Client: The target is small ribosomal subunit protein bS20 from Myxococcia. The site is mostly helical, with hydrophobic side chains scattered among arginines and lysines. How does a nanobody fit a surface that is both greasy and positively charged?

The target sequence is: MATHKQALKRHRQSVGRAERNNYYKATMRTYIKAARLDLANGDKDAAGESVARVSRYLDRVASRGVIPKLRASRVKSRLNKALAAL

The starting nanobody is: QVQLVESGGGSVQAGGSLRLSCAASGQTEFIDIMGWFRQAPGKEREGVAALSTSDGSTYYADSVKGRFTVSLDNAKNTVYLQMNSLKPEDTALYYCAADDIQFDDTLDPSNYDYWGQGTQVTVSA

Computed backbone of the complex, before any changes:
């Protein structure tokens, strides 16, 4: 039964890497959704904080190669433009 | 939030054409990518085509390349799927999807957070 347990361990490890990448994606979406809500409500103080939070997270995940830096900049630019219009 | 509404589905004979439309409304200024997906009975939802809103880049499943064209009307916030040379295998419920960030695998449904209700396409032999 050691061979069966070794195969299950290898499967769990590959699932773990995929789950980490999905975690970064899910967190990005959660932060973007929160910023969208604050911007839609017109709450300058809340939107300022939530846009800053997602901006910091986008910089982090881009530095880790999860998304290209240009793509992170594009998303940040859209959010900051909406913030400035409040 | 973003709302997506598909239209243009219907029945057609093999070799025919249909054009699907997806109108986006709400906070559409943040949409980074839009895509078309389909699900046949008993099968998993699969990617058909996608379009980046930033530079207009398009992506297609191999099974539809040369037959389907995705396009965007920026003024109407509407993405289209022109489907030519339709086959019975194209029969499915077609969904419009969108996300605020484009990930590398543009035809993976897990990379899209906003979804429409779907429009049925039926292709008879």
């Amino acid at each position: 039964m050691a061979t069966h347990k070794q195969a299950l361990k290898r499967h769990r490890q590959s699932v773990g890497r995929a789950e980490r990448n999905n975690y970064y994606k899910a967190t990005m979406r959660t932060y973007i959704k929160a910023a969208r809500l604050d911007l839609a409500n017109g709450d300058k103080d809340a939107a300022g904080e939530s846009v800053a939070r997602v901006s910091r997270y986008l910089d982090r995940v881009a530095s880790r190669g999860v998304i290209p830096k240009l793509r992170a900049s594009r998303v940040k630019s859209r959010l900051n433009k909406a913030l400035a219009a409040l | 939030q973003v709302q997506l509404v598909e239209s243009g589905g219907g029945s057609v004979q093999a070799g025919g054409s249909l054009r699907l439309s997806c109108a986006a409304s709400g906070q559409t200024e943040f949409i980074d990518i839009m895509g078309w997906f389909r699900q046949a009975p008993g099968k998993e939802r699969e990617g058909v085509a996608a379009l980046s809103t930033s530079d207009g880049s398009t992506y297609y499943a191999d099974s539809v390349k040369g037959r389907f064209t995705v396009s965007l009307d920026n003024a109407k916030n509407t993405v289209y799927l022109q489907m030519n040379s339709l086959k019975p295998e194209d029969t499915a419920l077609y969904y419009c999807a969108a996300d605020d960030i484009q990930f590398d695998d543009t035809l993976d449904p897990s990379n899209y957070d906003y979804w429409g209700q779907g429009t049925q396409v039926t292709v008879s032999a």

Consultant: Arginine and lysine offer charged tips for pairing and long hydrocarbon stems for packing, so several kinds of partner are possible. All structures and binding effects here are computed, not measured. Numbering runs sequentially along each chain rather than following an antibody scheme. Each mutant is built on the running best, initially the starting nanobody.

Client: What does N111D+D113Y do in the binder's CDR3?

Consultant: Computed binding goes down sharply, and neither mutation is kept. Binder D111 retains the backbone hydrogen bond to target R29 and adds a salt bridge to K25. Y113 still lies against target R29, but trades the salt bridge with K33 for packing and a hydrogen bond. Binder I101 also shifts from target I67 and V75 to I32. Neither mutation can be blamed alone.

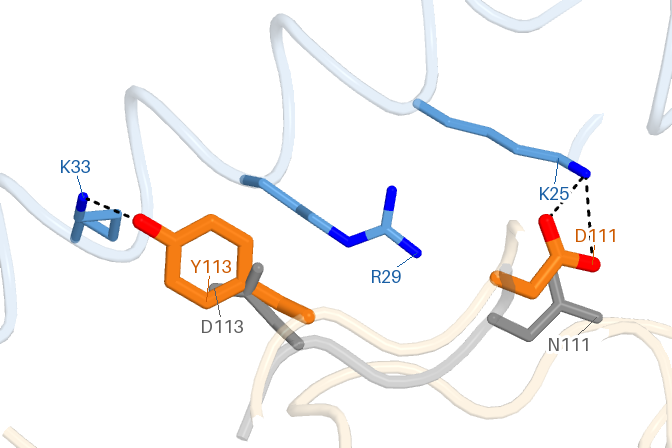
N111D+D113Y near target K25, R29 and K33, with old side chains gray, new ones orange and target residues blue. The close-ups each come from a single predicted structure, whose polar contacts are dashed; some don't hold up in repeat predictions, and the text doesn't count them.

Client: And F103I, in the same loop?

Consultant: It is a poorer predicted binder, so F103 stays. The phenylalanine rests against target K25, M28 and I67, whereas isoleucine reaches K25 and R29. Other contacts go too, including the salt bridge from binder D104 to target R71. A shorter, branched side chain probably cannot span the hydrophobic patch as the ring does.

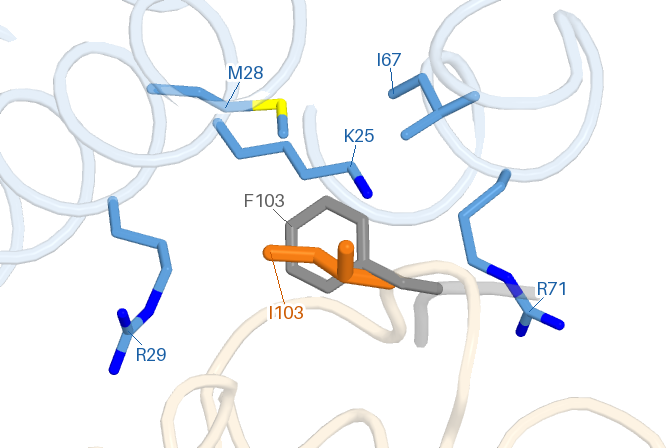
F103I with target K25, M28, R29, I67 and R71.

Client: What about F103G?

Consultant: Predicted binding is far weaker, and the mutation is dropped. No reliable bound arrangement emerges, so there are no new contacts to describe. Glycine removes the ring that covers target M28 and I67, and may also loosen the loop.

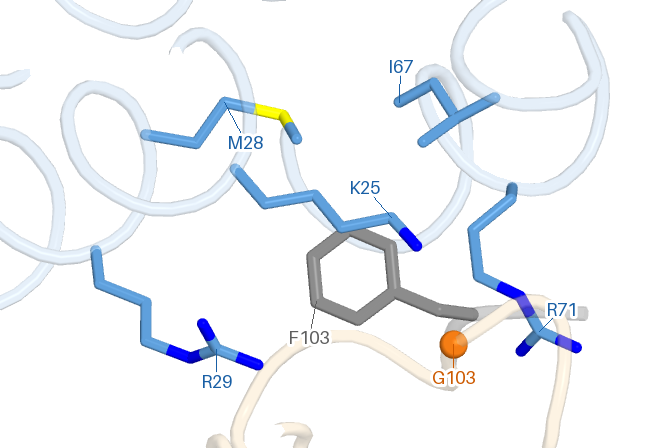
F103G beside target K25, M28 and I67.

Client: How does I101S fare, also in CDR3?

Consultant: It is predicted to be strongly deleterious and is set aside. The binder's isoleucine touches target I67, R71 and V75, while the serine mutant cannot be placed with confidence. A small hydroxyl side chain is probably a poor substitute among those hydrocarbon groups.

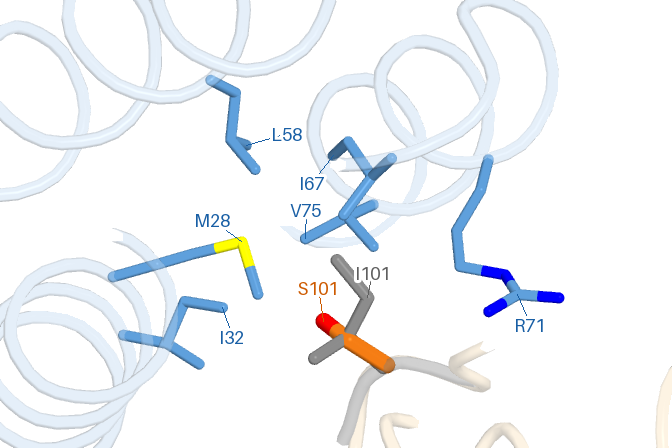
I101S amid target M28, I32, I67, R71 and V75.

Client: In CDR1, what happens with Q27F?

Consultant: Computed binding falls steeply, so Q27 remains. The glutamine lies along target R36 and hydrogen bonds to its backbone. Phenylalanine keeps only the bond made by the binder's own backbone and leans on target A40 instead. That small hydrophobic contact apparently does not repay the loss of the amide.

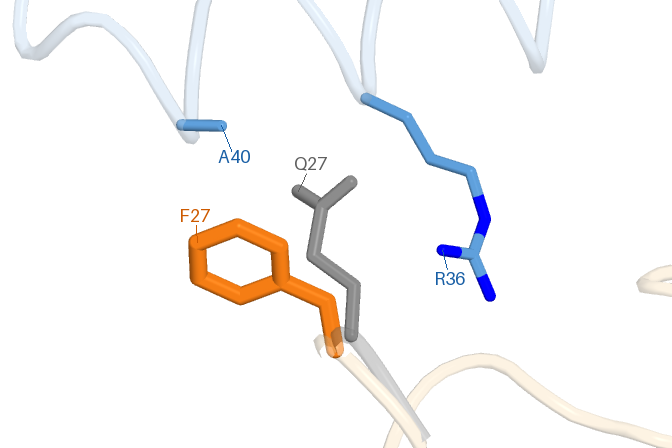
Q27F with target R36 and A40.

Client: And F30K, further along CDR1?

Consultant: This is a much poorer predicted binder and is discarded. The binder's F30 sits among target L39, L79 and A82, flanked by R36 and R78. The mutant has no dependable pose, but lysine would plausibly bring a charge into a hydrophobic recess beside two like charges.

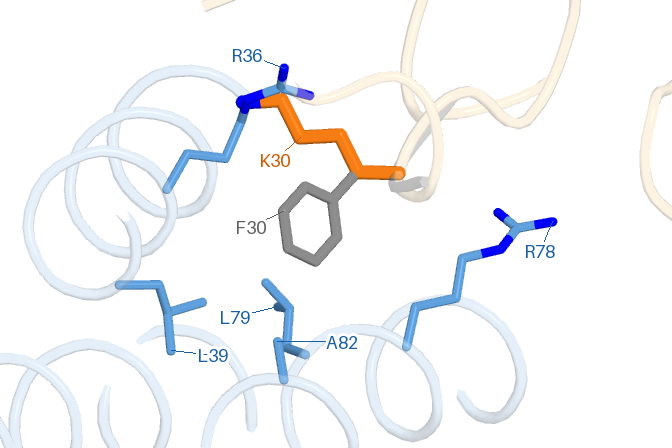
F30K laid onto the earlier design's pose, with target R36, L39, R78, L79 and A82.

Client: What about D32W+F103E, spanning CDR1 and CDR3?

Consultant: The pair is predicted to be very harmful, leaving the starting nanobody as the running best. How the mutant would sit is unresolved. Tryptophan cannot make the salt bridges from binder D32 to target R74 and R78, and glutamate puts a charge where a ring meets target M28 and I67. Either or both could be responsible.

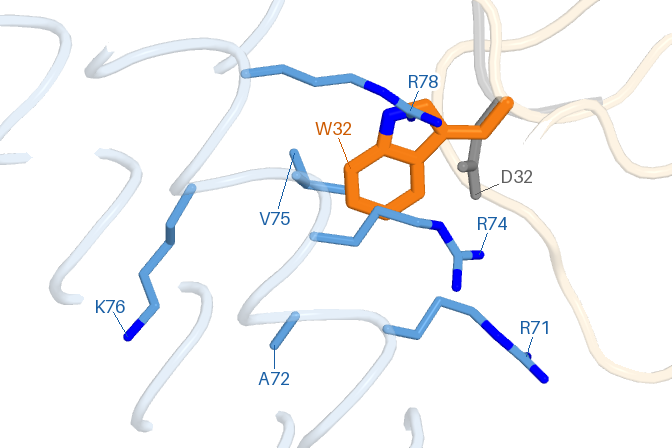
D32W overlaid on the earlier design's pose, near target R74, V75 and R78.

Client: What comes of F103Y+D113E in CDR3?

Consultant: Computed binding goes up, and this mutant becomes the running best. Tyrosine preserves the ring's contacts with target K25, M28 and I67. The longer acid at binder position 113 forms salt bridges with both target R29 and K33, where aspartate pairs only with K33. Elsewhere, binder Q27 and Y114 gain contacts with target R36, while D100 stops packing against it, and binder I101 exchanges target V75 for I32. The gain belongs to the two mutations jointly.

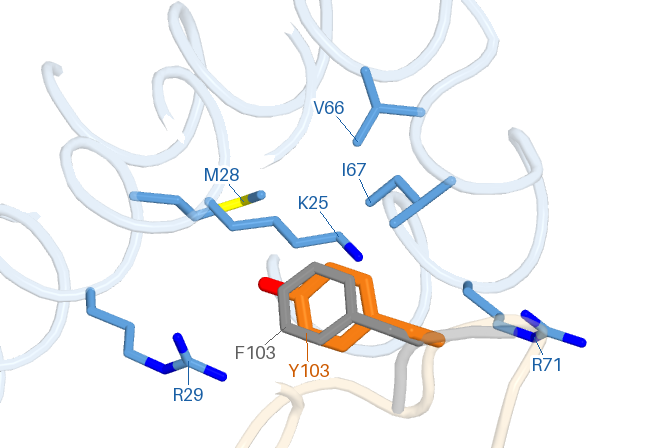
F103Y with target K25, M28, V66 and I67.

Client: On that background, what does I101V do?

Consultant: It is predicted to be beneficial and joins the running best. Isoleucine here touches target M28, I32 and I67, while valine touches only I67, and binder Q27 loses a hydrogen bond to target R36. Lost contacts do not explain a gain. Given the serine result, this position may prefer a compact side chain that is still hydrophobic.

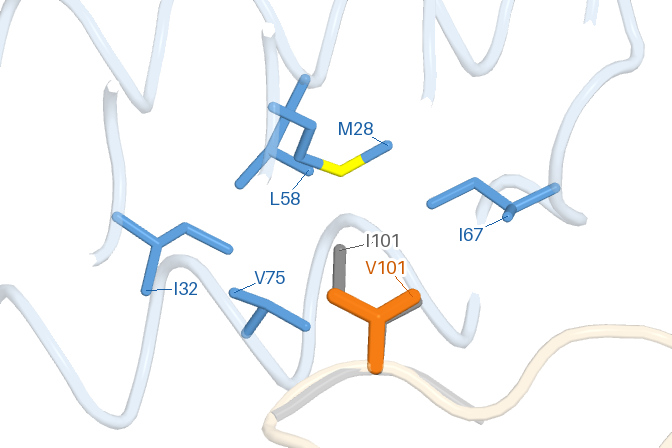
I101V among target M28, I32, L58, I67 and V75.

Client: How about F30Y+T53S, in CDR1 and CDR2?

Consultant: Predicted binding is much weaker, so both are left behind. The mutant has no convincing placement on the target. Binder T53 only grazes target R78, whereas F30 fills the recess by target L39 and L79. I suspect tyrosine's hydroxyl fits badly there, but the pair does not isolate it.

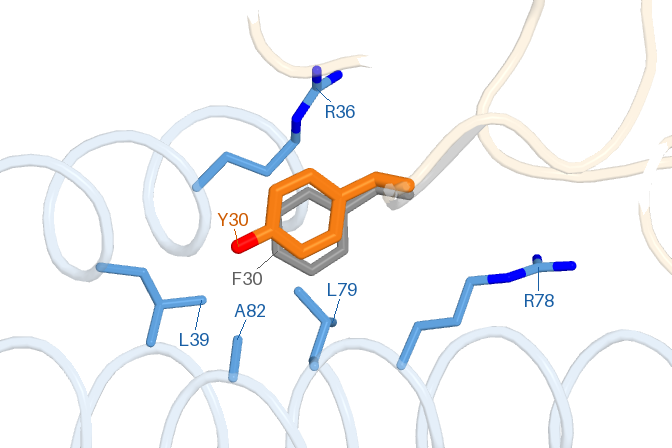
F30Y with target R36, L39, R78, L79 and A82.

Client: Back in CDR3, what about E113T?

Consultant: It gives a better predicted binder and is carried forward with Y103 and V101. Threonine gives up the salt bridges to target R29 and K33, keeping the packing against R29 and hydrogen bonding to it. The contacts alone do not account for the improvement. Perhaps exposed salt bridges return little once the costs of shedding water and fixing a flexible glutamate are paid.

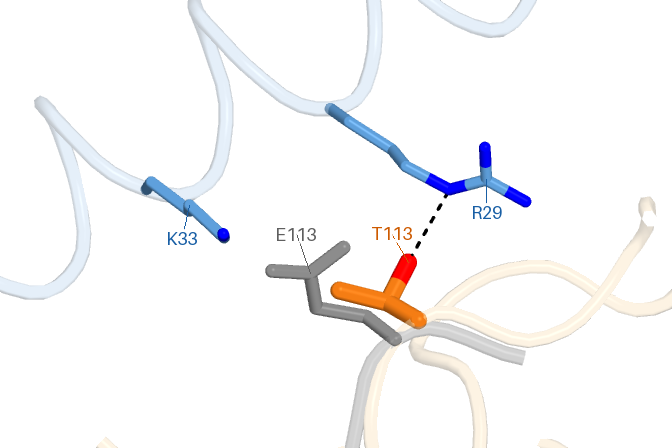
E113T beside target R29 and K33.

Client: And its neighbours, S110T+N111Q?

Consultant: Computed binding goes down, and the running best is unchanged. Binder position 110 keeps its backbone hydrogen bond to target R29. N111 hydrogen bonds to target K25 in this background, but glutamine merely brushes K25 and R29. The longer amide may be misaligned, though threonine's added methyl could also contribute.

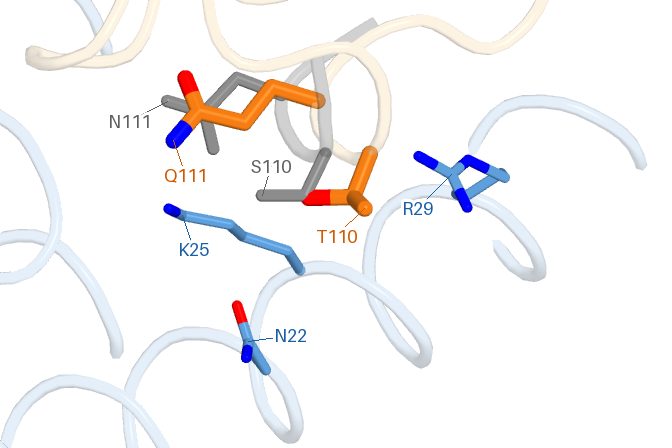
S110T+N111Q with target N22, K25 and R29.

Client: What does D99Q do, near the start of CDR3?

Consultant: It is predicted to be highly deleterious, so D99 stays. The aspartate makes only glancing contact with target R29 in the running best, though they form a salt bridge in the starting design. The mutant's pose is uncertain, and direct contacts explain little. The acid might support the loop's shape or complement the target's overall charge.

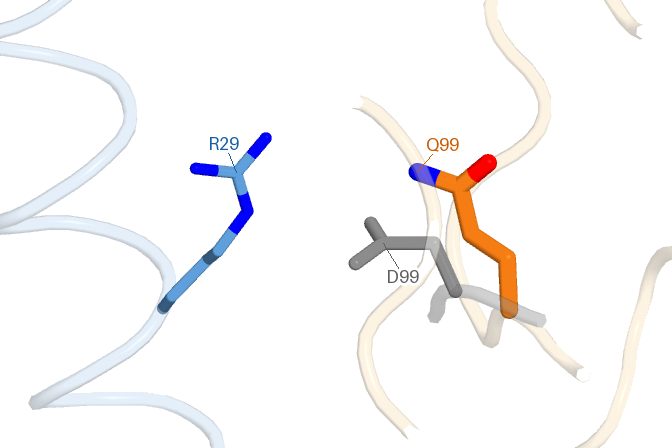
D99Q with target R29.

Client: And D100G, next door?

Consultant: Predicted binding weakens greatly, and the mutation is rejected. Binder D100 rests on target I32 and forms a salt bridge with R36. No trustworthy complex emerges with glycine, which has no side chain for either interaction and may make CDR3 too flexible.

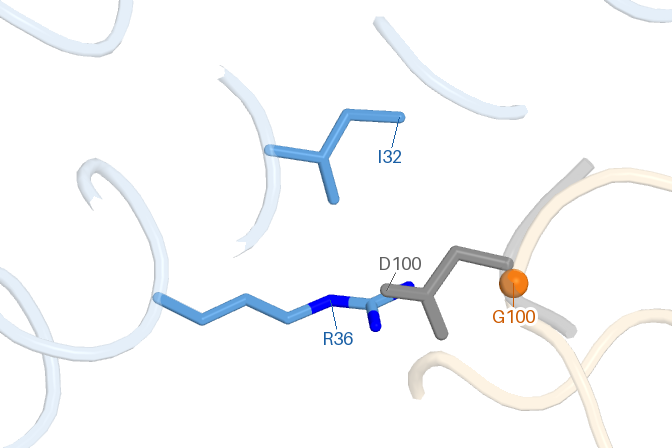
D100G near target I32 and R36.

Client: What about E29S+Y103F, in CDR1 and CDR3?

Consultant: This is a far poorer predicted binder, so E29 and Y103 remain. The contacts offer no explanation: binder position 29 skims target R78 either way, and both rings meet target K25, M28 and I67. Losing a negative charge could matter, as could losing the hydroxyl, but their effects cannot be separated.

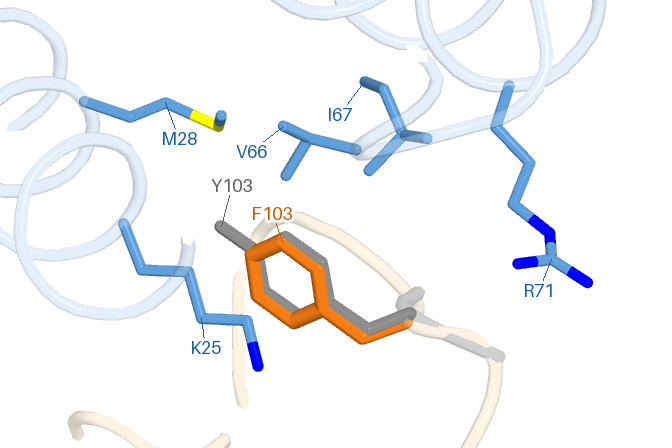
Y103F with target K25, M28, V66, I67 and R71.

Client: How does D104E fare in CDR3?

Consultant: It is predicted to be harmful and is not adopted. Aspartate forms a salt bridge with target R71, while glutamate finds no lasting partner. Binder Q102 swaps its backbone hydrogen bond to R71 for a side-chain one, and target R74 loses its salbridge with binder D32 while gaining a hydrogen bond with S54. The charge is unchanged, so the extra length probably disturbs the geometry.

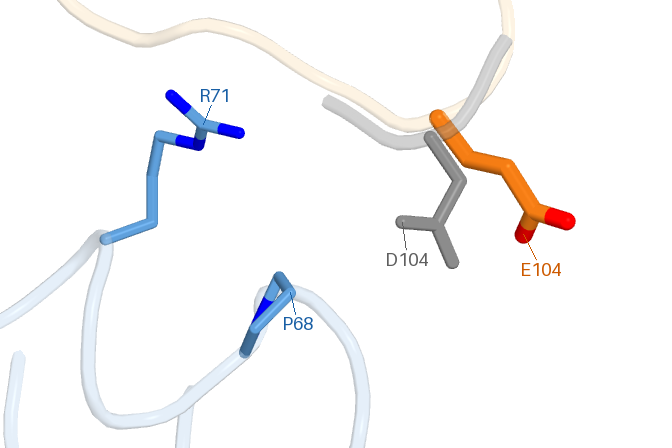
D104E beside target P68 and R71.

Client: Which design is best overall?

Consultant: The one carrying I101V+F103Y+D113T relative to the start, all in CDR3. Its predicted binding is far stronger, and its interface is modelled with confidence.

Its sequence is: QVQLVESGGGSVQAGGSLRLSCAASGQTEFIDIMGWFRQAPGKEREGVAALSTSDGSTYYADSVKGRFTVSLDNAKNTVYLQMNSLKPEDTALYYCAADDVQYDDTLDPSNYTYWGQGTQVTVSA

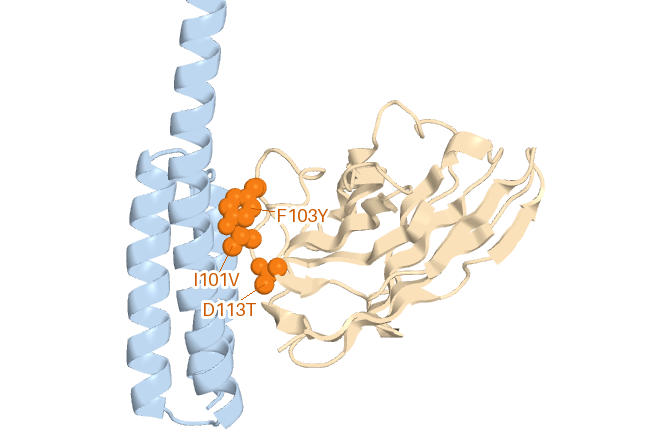
The whole final complex, with the target pale blue, the binder pale orange and side chains that differ from the start as orange spheres.

Client: So what does this target want from a binder?

Consultant: The predictions favor hydrophobic anchors surrounded by well-placed polar groups. On the binder, that means phenylalanine at 30 against target L39, L79 and A82, an aromatic ring at 103, tyrosine in the best design, over target M28 and I67, and a compact valine at 101.

Around these, they favor keeping the binder's aspartates: D32 for target R74 and R78, D100 for R36, D104 for R71, and D99 despite its slight contact. Neutral hydrogen bonding suits binder Q27 beside target R36 and binder T113 beside target R29.

They argue against removing the rings, putting charges or small polar groups at the anchors, replacing Q27 with a bulky hydrophobe, and lengthening D104. Even on so positive a surface, an extra salt bridge does not guarantee stronger predicted binding.